User: The target is a YtxH domain-containing protein from Bacteroidales, helical and rich in charged residues. How does a 67-residue minibinder grip such a surface when water competes for every polar group?

Target: MENNNDPRVHIYANLDNVQDDLEKAAKERKDEIKQEAKDEINSLKDGVKDLKNEAKDSYKDYKDMKNDSDDPLAKEKISTAKEASKVVEKGIEHDYNQTKAQIEEEADRRINSIDQMLDNSK

Starting binder: MSRRRRRFRLWLALYRLAIRVFWRRMRQGDDDGAEEIFEVFVEVVAAMRSGSPEEQEAAIDELEALL

Reply: It has to bury nonpolar surface while leaving charges paired or solvated. All structures and binding effects here are computed predictions, not experimental measurements. Edited residues are the binder's, and those they touch are the target's. The parent sequence is the best design so far, initially the starting binder, which has no reliable modelled placement.

User: Take F38L in the binder's second helix, where contacts are as yet unknown. Is this mutant predicted to bind more strongly or more weakly?

Reply: Neither; predicted binding is equivalent, and the parent stays. The smaller side chain leaves the placement unresolved.

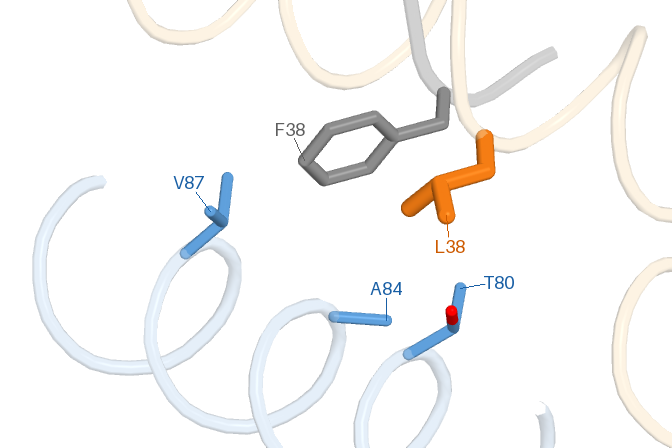
F38L near target T80, A84 and V87, with the old side chain gray, the new one orange and target residues blue. Only one of the repeated predictions is pictured each time, with dashes for its possible hydrogen bonds; the text counts only contacts that most of the models share.

User: What would you expect from Y15L, in the first helix, also without known contacts?

Reply: Expect weaker binding, so Y15 stays. Leucine lacks the ring and hydroxyl, but without a dependable pose, contacts cannot explain the loss.

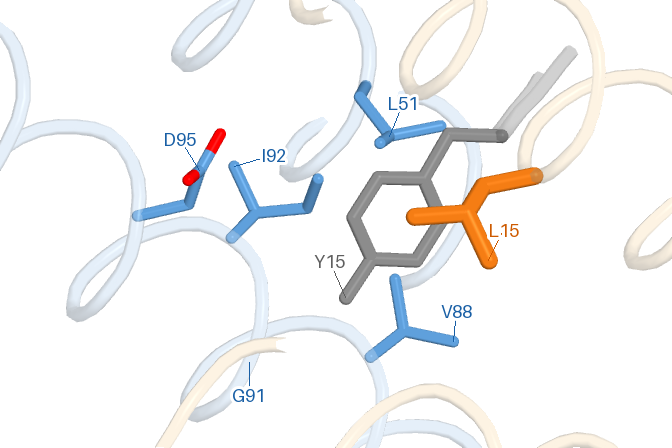
Y15L with target L51, V88, G91, I92 and D95.

User: True or false: W11L, at another unplaced first-helix position, would boost affinity.

Reply: True, predicted affinity goes up, and this becomes the parent sequence. The binder now settles into a defined pose, with L11 against D95. Tryptophan may have been too bulky for the helices to meet closely.

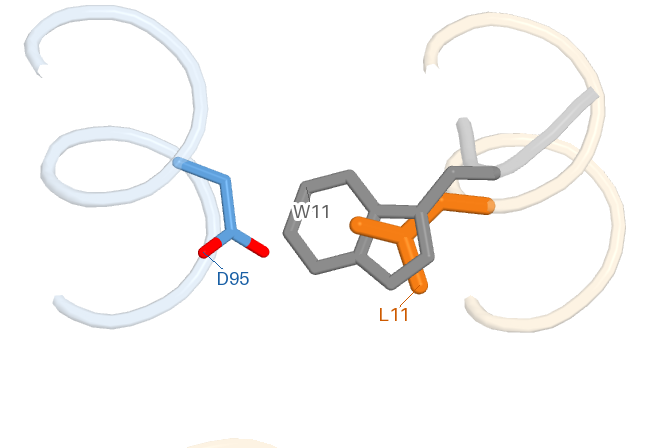
W11L with target D95.

User: Classify S2L/F22W/F41Y as affinity-enhancing, affinity-reducing or neutral. S2, in a loop, hydrogen-bonds to E40, while F22 rests on A84 and F41 on V88.

Reply: Affinity-reducing in the model, so it is dropped. The placement becomes uncertain. Losing a hydrogen bond or enlarging either ring could be responsible, but the effects cannot be separated.

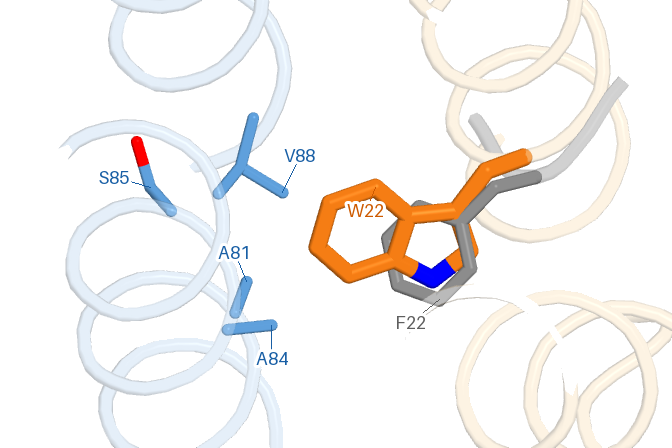
F22W with target A81, A84, S85 and V88.

User: Is R5K/Y15K/R27L a stronger or weaker binder? R5 grazes E40, S43 and L44, and R27 grazes M65. Y15 lies against L51 and I92 and hydrogen-bonds to D95.

Reply: A far weaker one by prediction, with no dependable pose, and it is discarded. Replacing a ring with a charge beside nonpolar residues is a plausible cause, consistent with Y15L, though the other edits may contribute.

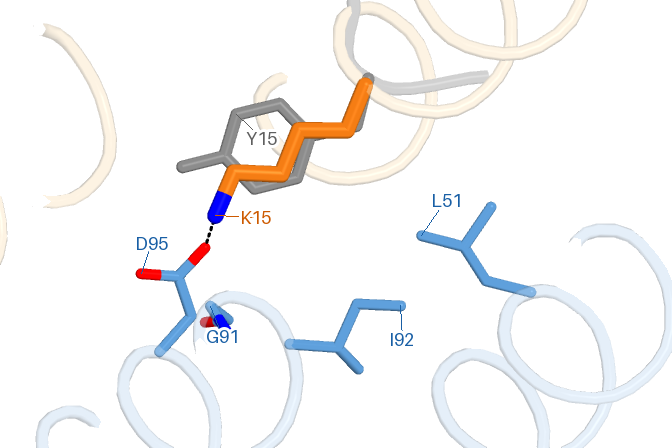
Y15K with target L51, G91, I92 and D95.

User: What would you expect from W23F? This first-helix tryptophan sits against S58, Y59, Y62 and A81.

Reply: Expect much stronger binding; this is the new parent sequence. F23 keeps the same partners. Elsewhere, binder F8 and L12 gain target I92, and binder Y15 gains V88, while binder F8 loses T99 and binder R16 and I19 lose L51. The smaller ring probably lets the whole helix seat better.

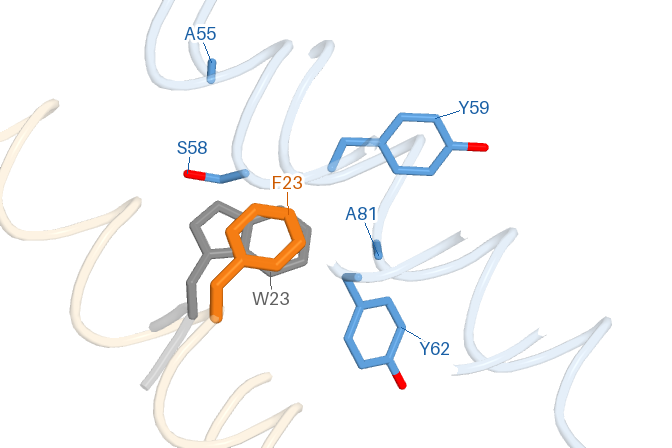
W23F with target A55, S58, Y59, Y62 and A81.

User: True or false: R20Y would raise affinity. R20 lies against E54 and forms a salt bridge with it.

Reply: False; predicted affinity stays level, and R20 remains. Tyrosine finds no lasting partner, so the bridge seems dispensable, perhaps because water competes for it.

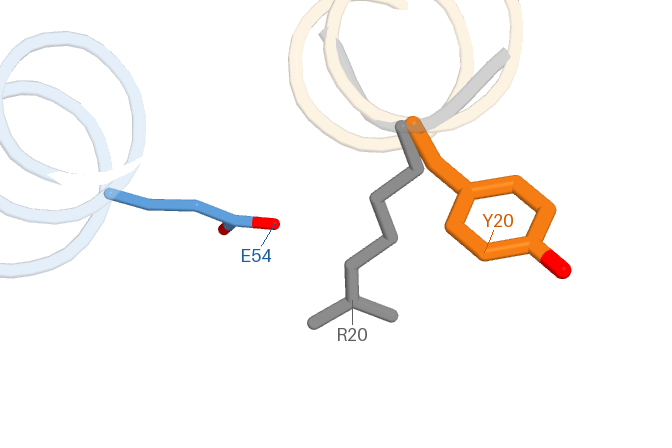
R20Y with target E54.

User: How would you classify E35N? E35, in the second helix, leans on T80.

Reply: Neutral in the prediction, and not kept. The shorter asparagine only brushes T80, suggesting that this contact adds little.

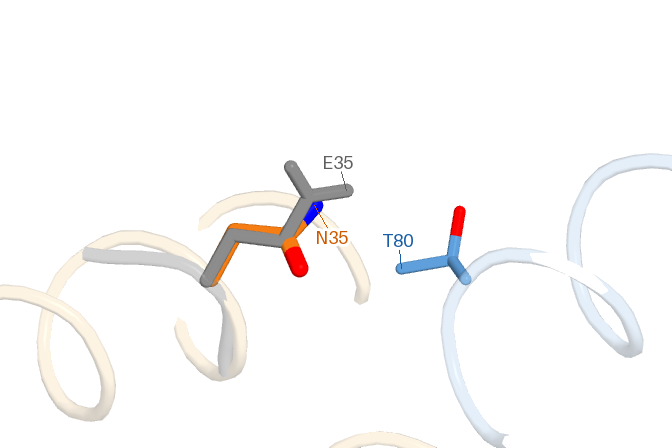
E35N with target T80.

User: Does R4A give a stronger or weaker binder? R4 forms salt bridges with E40 and E106 and touches T99 and I103.

Reply: Neither; modelled binding is equivalent, so R4 stays. Alanine just skims T99, Q102 and I103. New contacts may compensate: binder S2 and R5 engage target E40, and binder R7 hydrogen-bonds to Q102.

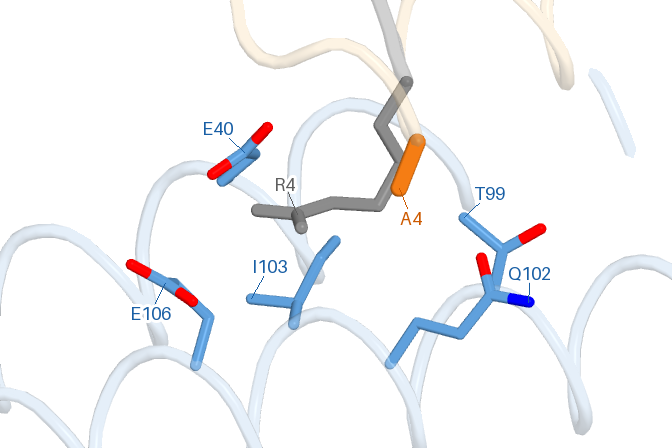
R4A with target E40, T99, Q102, I103 and E106.

User: What would you expect from R4M/L12D/Y15P? R4 has those same contacts, and L12 touches G47, L51 and I92. Y15 touches L51, V88, G91 and I92, hydrogen-bonding to D95 and the G91 backbone.

Reply: Expect far weaker binding, so the parent stands. No reliable pose survives. Proline disrupts helices, and aspartate would hold a charge close to nonpolar surface. Both are likelier culprits than the edit at position 4, which tolerated alanine, but neither is isolated.

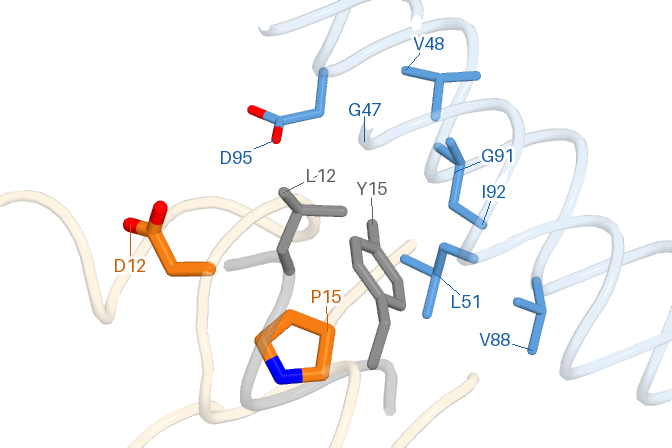
Y15P and L12D with target G47, V48, L51, V88, G91, I92 and D95.

User: True or false: R5T/L12K/F41L would boost affinity. R5 grazes E40 and S43, L12 touches G47, L51 and I92, and F41 now has no consistent partner.

Reply: True, computed affinity rises, and all three edits enter the parent sequence. T5 hydrogen-bonds to E40, and L41 meets V87 and V88. K12 keeps leucine's partners, probably using its long hydrocarbon stem while its charge reaches water, which aspartate could not do. Binder S2, F8 and R9 gain contacts while R4, L11 and Y15 each lose one. No single edit can take the credit.

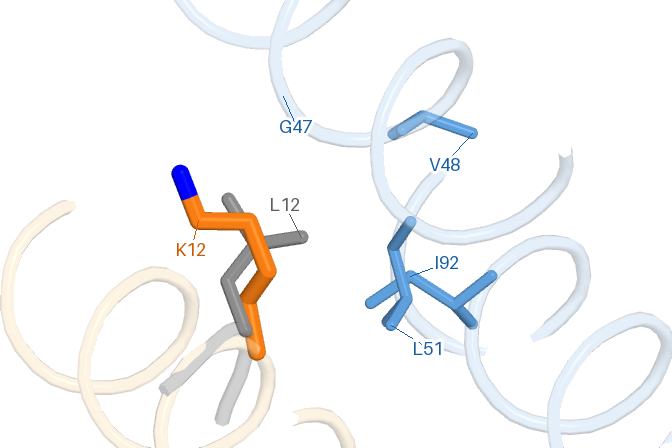
L12K with target G47, V48, L51 and I92.

User: Classify F38K. F38 now rests on E83, A84 and V87.

Reply: Neutral as modelled, and not adopted. Lysine loses V87 but keeps the other two and forms a salt bridge with E83, possibly an even trade. As F38L also suggested, the ring seems optional.

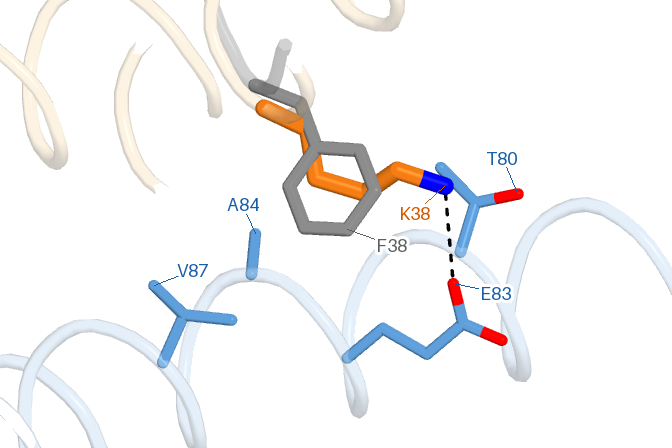
F38K with target T80, E83, A84 and V87.

User: Is D31L stronger or weaker? D31, early in the second helix, forms a salt bridge with K77.

Reply: Far weaker in the prediction, so D31 stays. The binder no longer has a trustworthy placement. Leucine cannot pair with K77, and since aspartate often stabilizes the start of a helix, the binder's own shape may suffer too.

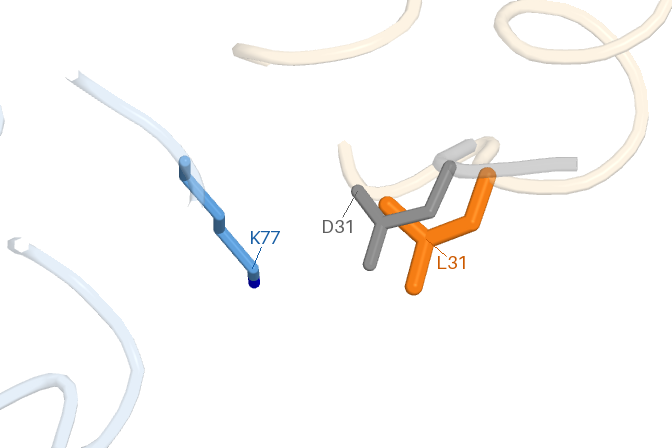
D31L with target K77, the variant laid onto the earlier design's pose.

User: What would you expect from R49K? R49, farther along that helix, lies against H94.

Reply: Expect roughly unchanged binding; the parent stays. Lysine also reaches H94, so either long side chain appears to serve, despite some contacts shifting in the first helix.

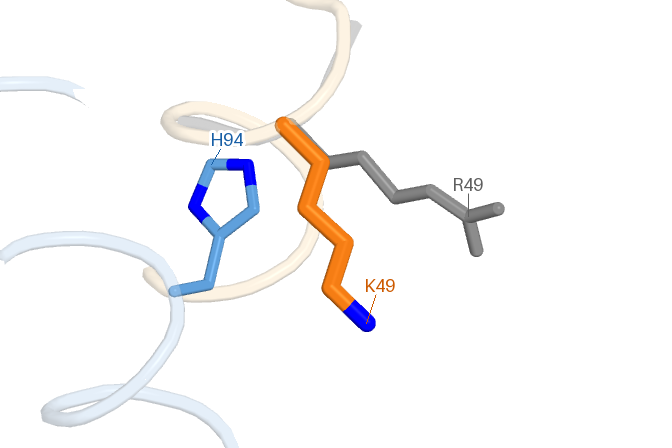
R49K with target H94.

User: True or false: I19L would improve affinity. I19, in the first helix, touches A84 and V88.

Reply: False; predicted affinity holds level, and I19 is retained. Leucine keeps V88 and exchanges A84 for E54 and A55. There seems to be room for either shape between the target's helices.

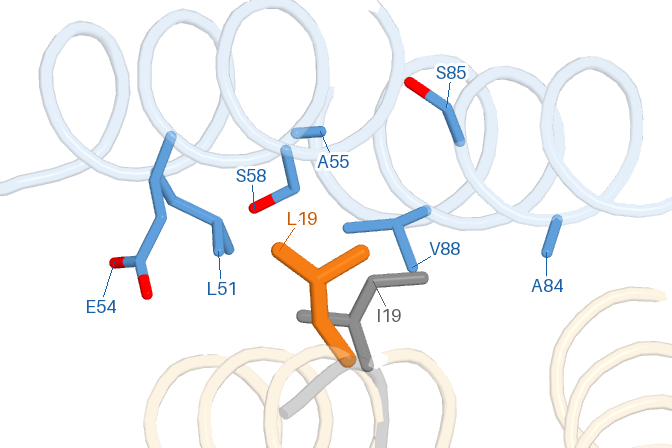
I19L with target L51, E54, A55, S58, A84, S85 and V88.

User: Classify R4A on the current parent, where R4 bridges to E40 and E106 and touches Q102 and I103.

Reply: Predicted neutral again, and not kept. Alanine retains only Q102, while binder S2 gains a backbone hydrogen bond to target E40. These salt bridges apparently add little net benefit.

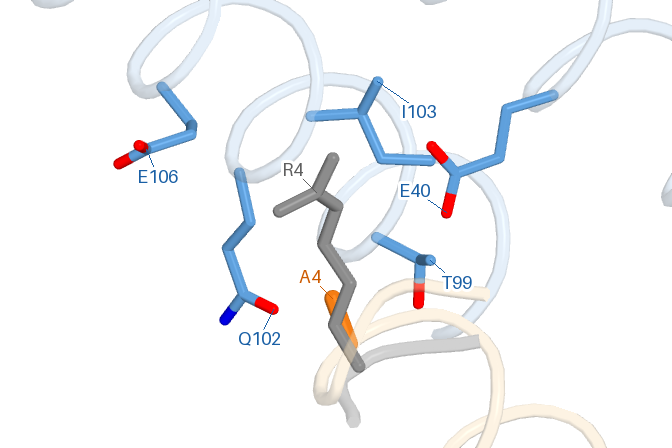
R4A with target E40, T99, Q102, I103 and E106.

User: Does D32A make a stronger or weaker binder? D32, in the second helix, has no persistent target contact.

Reply: Neither; computed binding is equivalent, and the parent is unchanged. Alanine makes no lasting contact either, although a few shift elsewhere. Unlike its neighbor D31, this aspartate seems to contribute little.

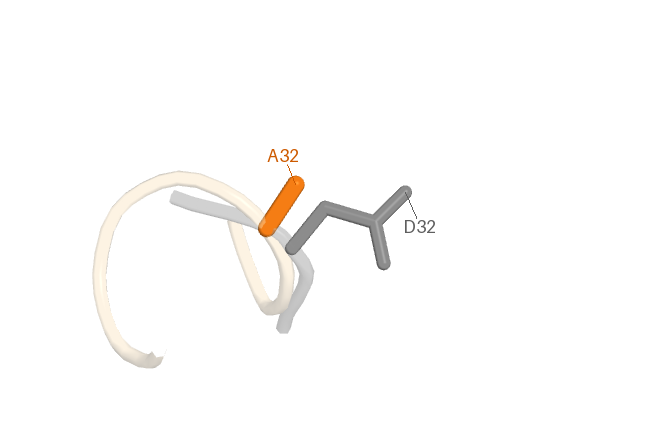
D32A, with no target residue close enough to be drawn.

User: Which design comes out best, and what does this target want?

Reply: The best carries R5T/W11L/L12K/W23F/F41L. It is predicted to bind far better than the start, with a confidently modelled interface.

Final binder: MSRRTRRFRLLKALYRLAIRVFFRRMRQGDDDGAEEIFEVLVEVVAAMRSGSPEEQEAAIDELEALL

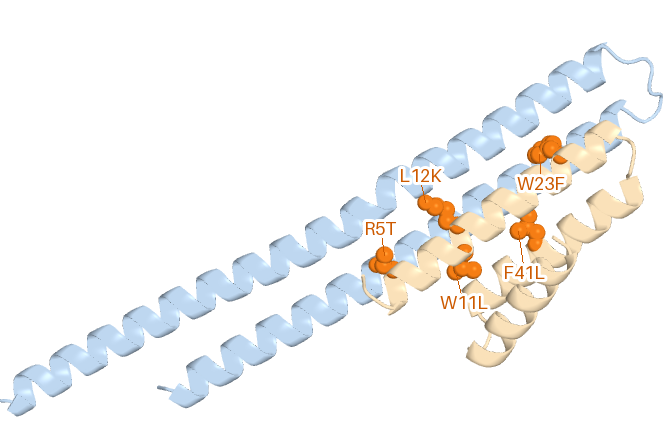
The whole final complex, with the target pale blue, the binder pale orange and side chains that differ from the start as orange spheres.

The predictions favor a well-fitted nonpolar stripe along the binder's first helix. Binder F8 covers target L44, V48, I92 and Y96, while binder Y15 covers L51 and I92 and hydrogen-bonds to D95. Binder position 12 suits a side chain with a hydrocarbon stem, and 19 takes isoleucine or leucine against target V88. Binder F22 meets target A81 and A84, and binder F23 meets Y59 and Y62. Leucine at 11 and phenylalanine at 23 each outperform tryptophan.

On the second helix, the predictions favor nonpolar binder L41, V42 and V45 along target V87, and aspartate at 31 opposite target K77. Salt bridges from binder positions 4 and 20 appear optional, and 32, 35, 38 and 49 tolerate the changes tried. The models argue against tryptophan at 11 or 23, replacing Y15, and making position 31 hydrophobic. Aspartate at 12 and larger rings at 22 or 41 also deserve caution, though they appear only alongside other edits.